# Nanobody variants against a DUF86 domain protein

The target is a bacterial protein containing a DUF86 domain, and the binder is a nanobody, a single antibody domain of 118 residues. Structures and outcomes alike are computed, not measured: the effects on binding described here are plausible, but they remain predictions.

Target sequence: MSISERYRQILERIDQESDHLYEILPESTNKALRLVDIATEELQDLVDSVGEIPQFQLEAKLSPVLLDAHGYLDRARVMLEKDGHQRAVDIIWELEQGIYRLLNDL

Starting nanobody: QVQLQESGGGLVQPGGSLRLSCAASGSTSGIKYMGWYRQVPGKERELVATIDNDDYTMFADSARGRFTISRGNAKNTVYLQMNNLKPEDTAVYYCWSLSQGPVVEITWGQGTQVTVSS

Structure prediction before any mutation:
Amino acid sequence: MSISERYRQILERIDQESDHLYEILPESTNKALRLVDIATEELQDLVDSVGEIPQFQLEAKLSPVLLDAHGYLDRARVMLEKDGHQRAVDIIWELEQGIYRLLNDL
Amino acid sequence: QVQLQESGGGLVQPGGSLRLSCAASGSTSGIKYMGWYRQVPGKERELVATIDNDDYTMFADSARGRFTISRGNAKNTVYLQMNNLKPEDTAVYYCWSLSQGPVVEITWGQGTQVTVSS
């Protein structure tokens, strides 16, 4: 699977889990879930062009976007952990690991 | 341009601890992330930990709970405290930085060997 396909797959997964989290969590968690939305927005900025990035530019182009998205997810996870939403914490942790694995393979 | 200088590697027994240091010099005002990768020869590199300008951190799952990343007083030095070391932590550890400005620049240190062996 190419880097561009993996990038799109990560974005699709985060978007799907965001919708799920909004369905299962109370409105009191909306500030944390907004951070998940911001991570999605950060990744979407490159989604249409990622397949056209030359191989030698992938690390420099993708690393800051992936690290920023990871940071937003991690902030959301910490907020939800403080409120005791452990299922959501586990979901977001797995999303963070997806980003981590792509960062490793750049 | 950024220059990175690592120190603190060495030989340690399983269960031991080491503290790695990385000092950044040169054009450091643009640095947004600093952190550590490690690599065993013949294997893929592994991102171990990062720290951003607001002290948010990322850790590899294998390092979570055992390793801590922090900044020094001057903020151009990062430390990797490695506790409860295991033989699988044996690798060359590279400091790296990501500067963000008109051009994104990634800089790597020279590497420091960590060996965990009885």

Residues are numbered sequentially along each chain. The nanobody sits mostly on target helices, over a surface that mixes greasy patches with charges of both signs. In its first binding loop (CDR1), K32 forms a salt bridge with target D68, while Y33 packs against target L67 and hydrogen-bonds to D68, both side chain and backbone. In the second loop (CDR2), Y56 lies on target R75, and M58 touches L67, H70 and L103. The third loop (CDR3) is largely hydrophobic: W96 meets target L67, L98 meets S63 and P64, V104 meets A60 and P64, and I106 meets E59.

The framework contributes too. R45 pairs with target E59, and L47 packs on Y100 and L103 while its backbone hydrogen-bonds to Y100 and N104. Two spots look less comfortable, with binder E44 near target D105 and binder R64 near target R77, like charges in both cases.

Each variant below is built on the template, the best design so far, and replaces it only by scoring above it.

## K32R and Y33I

This variant carries two CDR1 mutations, K32R and Y33I. It scores far below the template, and the model finds no placement it trusts. K32 had its salt bridge with target D68, and Y33 its packing on L67 and hydrogen bonds to D68. Arginine keeps the positive charge, but isoleucine cannot hydrogen-bond through its side chain, which may be the costlier change. The pair doesn't separate the two effects.

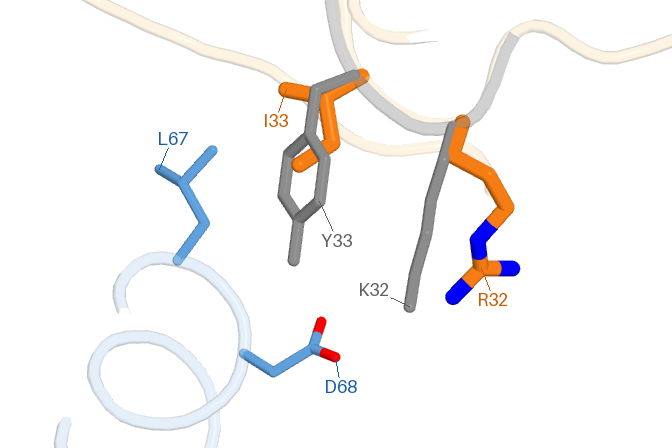
Close-up of K32R and Y33I laid onto the earlier design's pose, with the old side chains gray, the new ones orange and target residues L67 and D68 blue. Only one of the repeated predictions is pictured each time, with dashes for its possible hydrogen bonds; only those that persist from model to model count as bonds in the text.

## K32F and T50S

Here K32F is joined by T50S in CDR2. The result is a large predicted loss, again without a dependable pose. T50 had only a slight contact with target L67, whereas K32 paired with D68. Phenylalanine has no charge to offer that aspartate, a likely reason for the drop, though the serine change isn't tested separately.

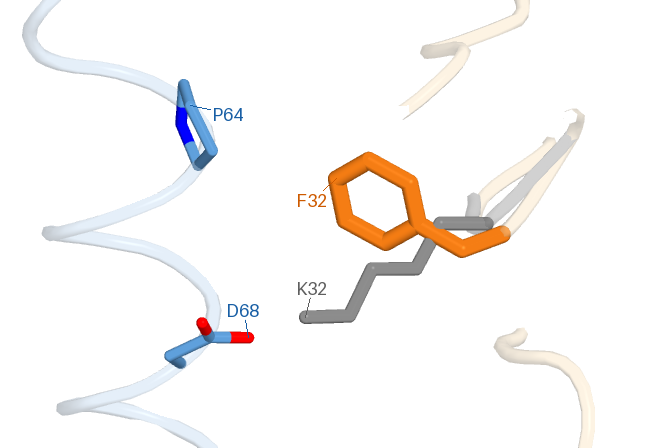
Close-up of K32F laid onto the earlier design's pose, with target residues P64 and D68.

## Y56R

Y56R swaps an aromatic ring in CDR2 for a positive charge. It is a far poorer predicted binder, and its position on the target is left unresolved. Y56 had been packing on target R75. An arginine there would bring like charge toward like, which probably works against the contact.

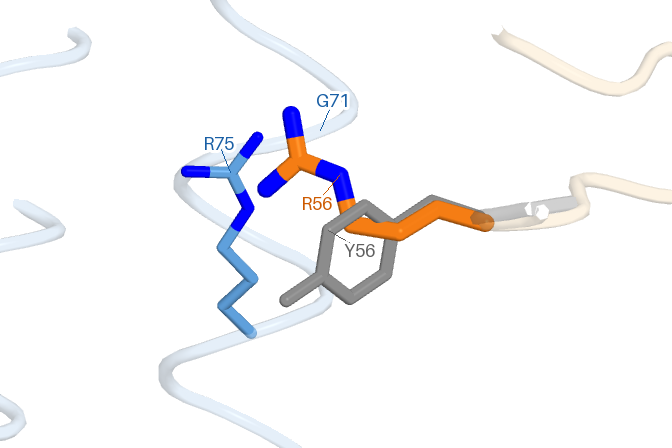
Close-up of Y56R laid onto the earlier design's pose, with target residues G71 and R75.

## Y33R

Y33R is a single mutation in CDR1, and it is computed to be strongly unfavorable. The model no longer places the binder with any confidence, so only the old contacts can be read: packing on target L67 and hydrogen bonds to D68. Arginine could in principle pair with D68, but its charge apparently doesn't make up for the lost aromatic ring.

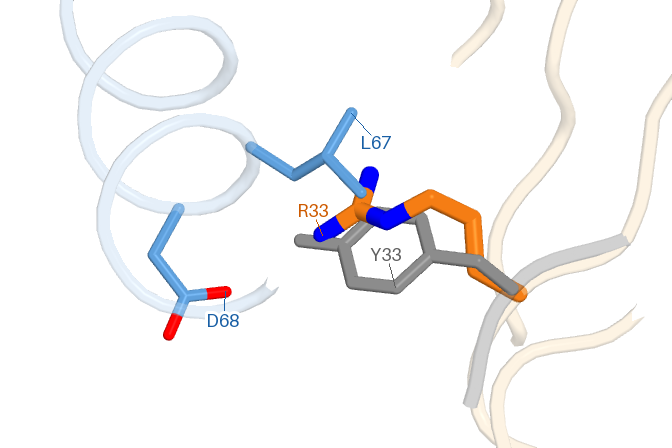
Close-up of Y33R laid onto the earlier design's pose, with target residues L67 and D68.

## M58I

M58I exchanges one hydrophobic CDR2 side chain for another. The variant scores below the template, a plain loss rather than a collapse. M58 touched target L67, H70 and L103; I58 keeps only H70. The polarity is much the same, so the smaller contact area is the likelier cause.

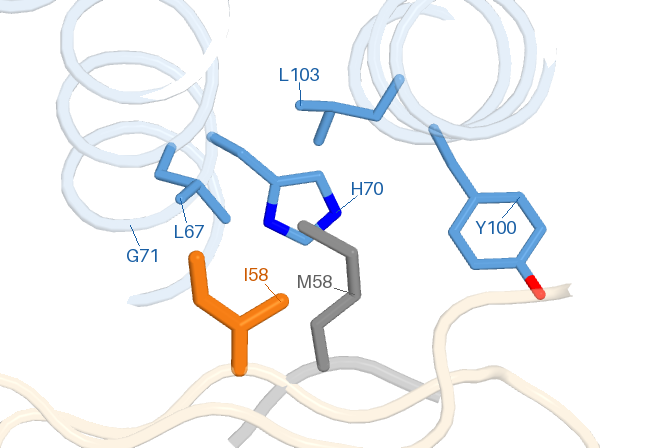
Close-up of M58I, with target residues L67, H70, G71, Y100 and L103.

## Y33K

Y33K puts lysine in place of the CDR1 tyrosine. A large predicted loss follows, and no reliable pose comes with it. The tyrosine's packing on target L67 and its hydrogen bonds to D68 are what is at stake. As with Y33R, a positive charge near D68 seems a poor substitute for a side chain that is both aromatic and polar.

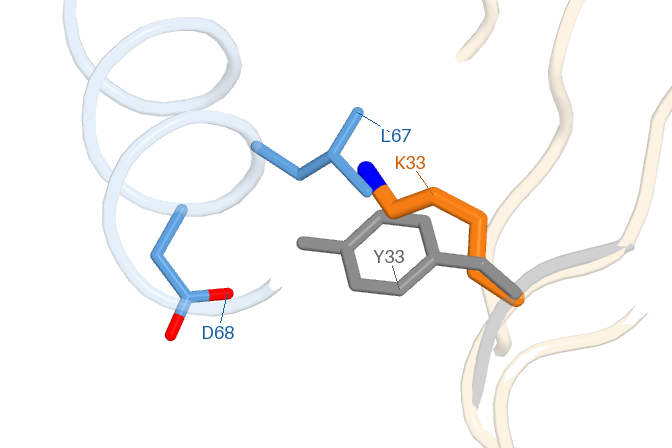
Close-up of Y33K laid onto the earlier design's pose, with target residues L67 and D68.

## Y56F

Y56F removes only the tyrosine's hydroxyl group. It scores level with the template, which therefore stays as it is. F56 packs on target R75 just as Y56 did. This suggests that the ring matters at this position and the hydroxyl adds little.

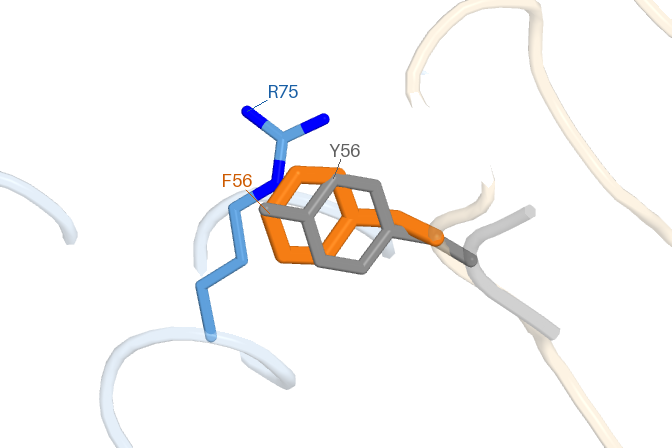
Close-up of Y56F, with target residue R75.

## T57V and I106N

T57V in CDR2 is combined with I106N in CDR3. Together they make a poorer predicted binder. V57 loses a faint contact with target D74, and N106 barely reaches E59, where I106 had packed. Binder Q100 gains packing on target P64, evidently not enough to compensate. Asparagine's polar, smaller side chain may fill the spot less well, but the two mutations can't be told apart.

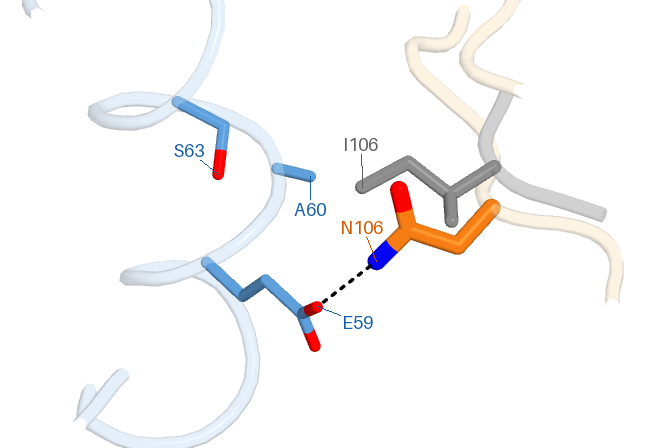
Close-up of I106N, with target residues E59, A60 and S63.

## Y56D

Y56D places a negative charge opposite target R75. Despite the apparent match, it scores far below the template, with no trustworthy pose. Aspartate is small and lacks the ring that packed on R75, and target D74 next door carries the same charge. Either could explain the loss.

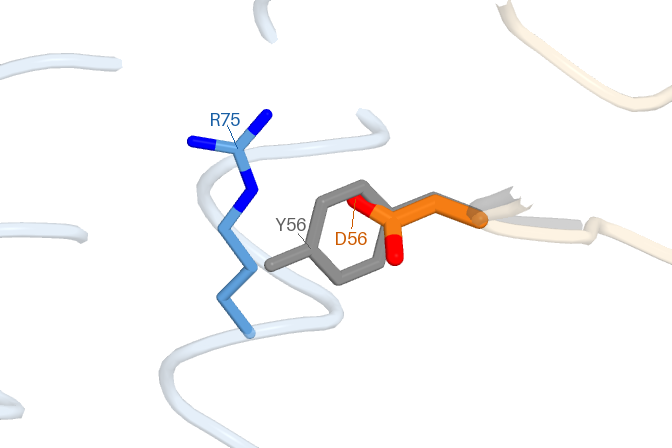
Close-up of Y56D laid onto the earlier design's pose, with target residue R75.

## Y56W

Y56W enlarges the aromatic side chain at the same CDR2 position. This is a predicted gain, and W56 is carried forward in the new template. Y56 packed on target R75 alone; W56 packs on both D74 and R75 and hydrogen-bonds to D74. Tryptophan's larger ring system, which can also hydrogen-bond, plausibly suits this charged pair.

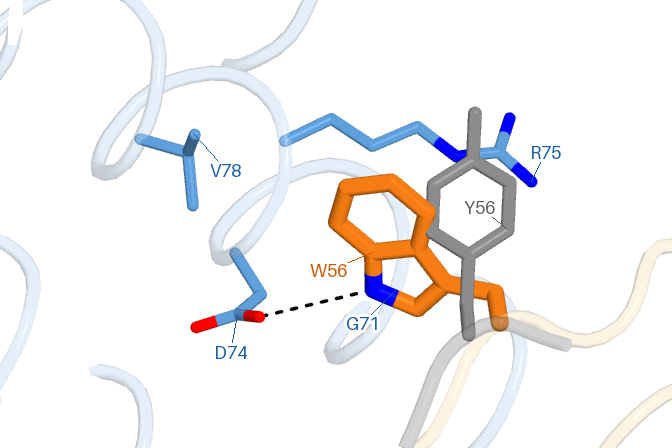
Close-up of Y56W, with target residues G71, D74, R75 and V78.

## I106R

I106R, built on the W56 template, introduces a positive charge in CDR3. It is computed to be strongly unfavorable, even though the new side chain looks busy: R106 packs on target E59, forms a salt bridge with it and hydrogen-bonds to S63. Meanwhile, binder R45 loses its own salt bridge with E59, and binder E46 loses a hydrogen bond to Y100. The new charge seems to replace an existing pairing rather than add one, though that hardly accounts for so large a drop.

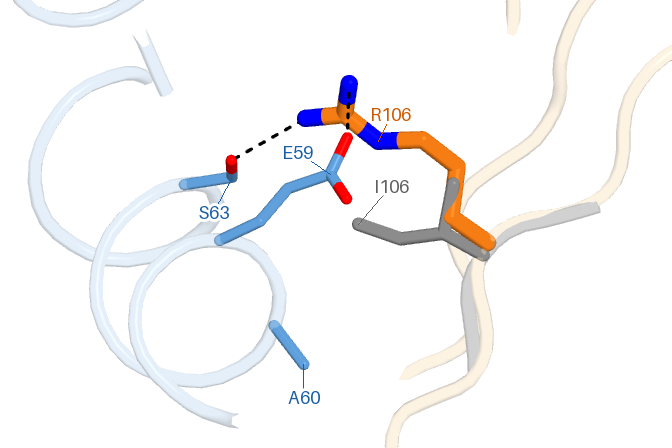
Close-up of I106R, with target residues E59, A60 and S63.

## L98Y

L98Y brings a bulkier, more polar side chain into CDR3. The variant is a far poorer predicted binder, and the model can't settle how it sits. L98 had packed on target S63 and P64. Tyrosine may simply be too large for the space that leucine occupies.

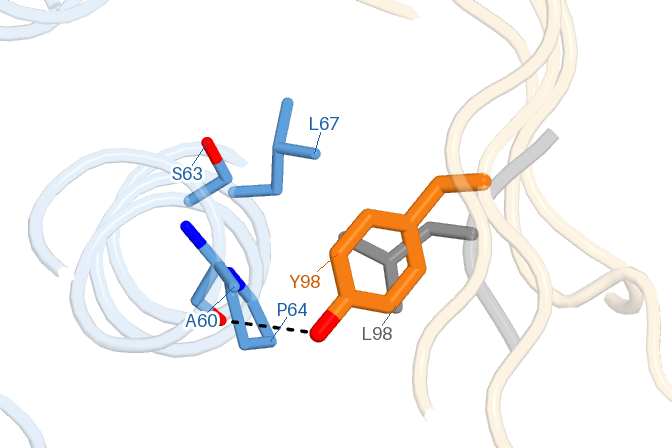
Close-up of L98Y, with target residues A60, S63, P64 and L67.

## Y33A and V104L

Y33A in CDR1 is paired with V104L in CDR3. The outcome is a large predicted loss with no dependable pose. Alanine can supply neither the ring that packed on target L67 nor the hydrogen bonds to D68. V104 had packed on target A60, and whether the larger leucine also does harm can't be judged from this pair.

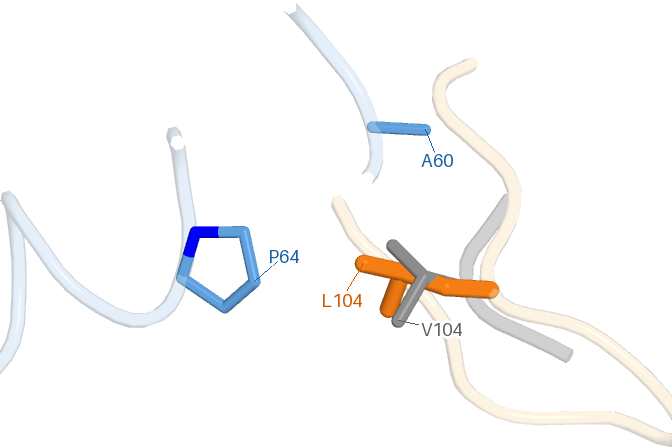
Close-up of V104L laid onto the earlier design's pose, with target residues A60 and P64.

## T57A and M58L

Two neighboring CDR2 mutations, T57A and M58L, are made together. The variant scores above the template, so A57 and L58 join W56 in the design carried forward. L58 packs on target H70 and Y100, giving up M58's contacts with L67 and L103, while A57 touches H70 and D74 only lightly. Elsewhere, binder D54 gains a salt bridge with R75 and I106 gains packing on target A60, but E46 loses its hydrogen bond to Y100 and D61 its packing on W93. The new charge pairing may help; the credit can't be divided between the mutations.

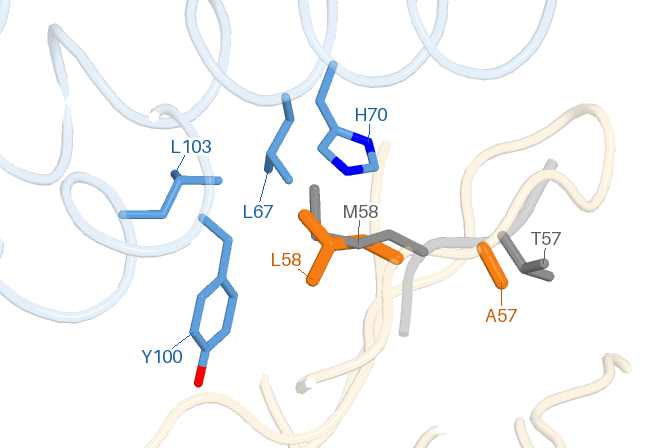
Close-up of M58L and T57A, with target residues L67, H70, Y100 and L103.

## D55G and V104I

D55G in CDR2 comes with V104I in CDR3. The pair is computed to be unfavorable. D55 had no steady contact with the target, and neither does G55. I104 only grazes target A60 and P64, where V104 packed, and W56 no longer packs on D74. Both loops thus lose contact, and this variant can't say which mutation matters more.

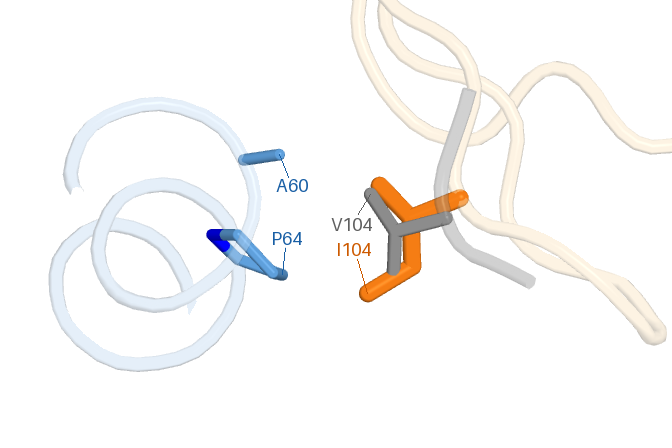
Close-up of V104I, with target residues A60 and P64.

## G30S and V104I

G30S in CDR1 is tried with V104I. This variant also scores below the template. Position 30 has no steady target contact before or after. I104 keeps its packing on target A60 but loses P64, so the visible change lies in CDR3, perhaps because isoleucine is slightly too bulky there.

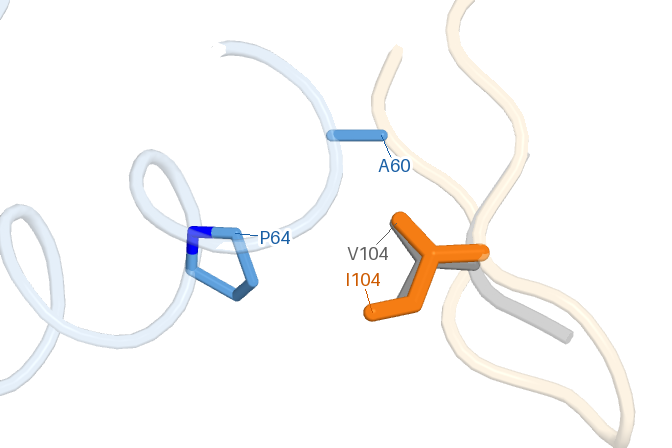
Close-up of V104I, with target residues A60 and P64.

## L58Y and I106T

L58Y and I106T alter CDR2 and CDR3 at once. They bring a large predicted loss and no credible pose. L58 had packed on target H70 and Y100, and I106 on E59 and A60. Both replacements are more polar than the residues they displace, which may weaken these hydrophobic contacts, but their shares remain unknown.

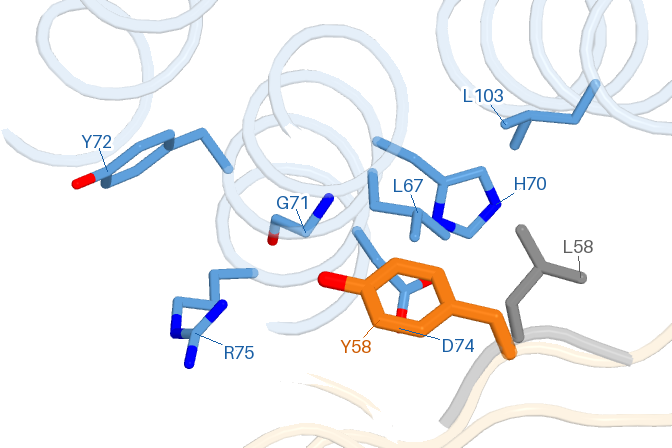
Close-up of L58Y laid onto the earlier design's pose, with target residues L67, H70, G71, Y72, D74, R75 and L103.

## Y33S and I106V

Y33S is combined with I106V, a trim of one hydrophobic side chain to a slightly smaller one. The variant scores far below the template and yields no firm pose. Serine has no ring to pack on target L67, a more drastic change than isoleucine to valine. It is the likelier culprit, though the pair offers no proof.

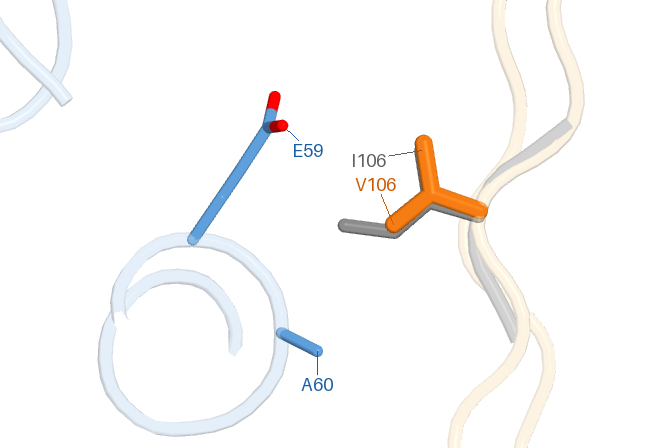
Close-up of I106V laid onto the earlier design's pose, with target residues E59 and A60.

## V104I

V104I is now made alone. It is a poorer predicted binder than the template, which shows that this mutation is unfavorable without any partner. I104 packs on target A60 but not P64; binder L47 gains packing on N104, without rescuing the score. One extra carbon seems to be more than this spot accommodates well.

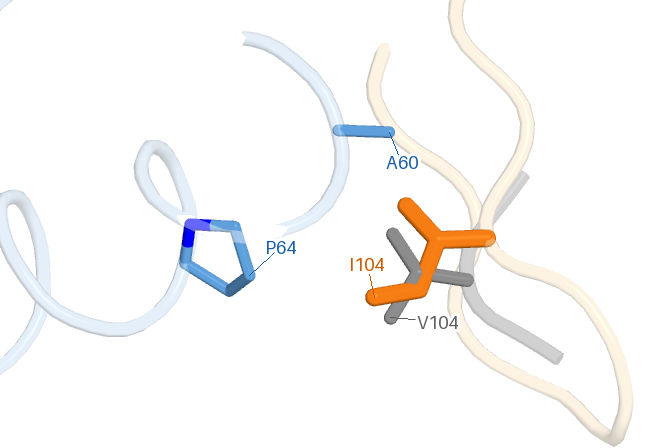
Close-up of V104I, with target residues A60 and P64.

## The final design

The best design is therefore the template carrying Y56W, T57A and M58L, and it scores far above the starting nanobody.

Final nanobody: QVQLQESGGGLVQPGGSLRLSCAASGSTSGIKYMGWYRQVPGKERELVATIDNDDWALFADSARGRFTISRGNAKNTVYLQMNNLKPEDTAVYYCWSLSQGPVVEITWGQGTQVTVSS

Its modelled interface, held with moderate confidence, keeps the original CDR1 and CDR3 anchors. In CDR2, W56 packs on target D74, R75 and V78, while D52 and D54 both form salt bridges with R75.

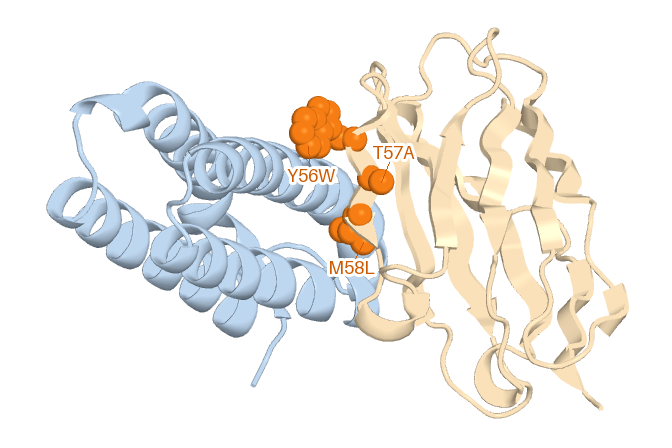
The whole final complex, with the target pale blue, the binder pale orange and the side chains that differ from the start shown as orange spheres.

## What this target wants from a binder

The predictions favor a tyrosine at position 33, facing target L67 and D68. Arginine and lysine each fail there alone, and isoleucine, alanine and serine fail in company. Beside it, a positive charge at 32 suits D68, although that position was changed only in pairs.

Position 56 wants an aromatic side chain over target D74 and R75. Tryptophan does best, tyrosine and phenylalanine are equivalent, and either charge tested is very unfavorable. Position 58 wants a hydrophobic residue against H70 and Y100: isoleucine falls below methionine, while leucine's gain is shared with T57A.

In CDR3, the predictions favor compact hydrophobic residues and little added bulk. Valine at 104 outscores isoleucine, and leucine at 98 far outscores tyrosine. Isoleucine at 106 is best kept, since arginine alone is costly; asparagine, threonine and valine were seen only alongside other mutations. The framework contacts of R45 with E59, and of L47 with Y100 and L103, were never varied, so keeping them is merely prudent.

The broader lesson is to avoid judging a mutation by one attractive new contact. I106R gains a salt bridge and still scores far lower, so what a new side chain displaces deserves as much attention as what it touches.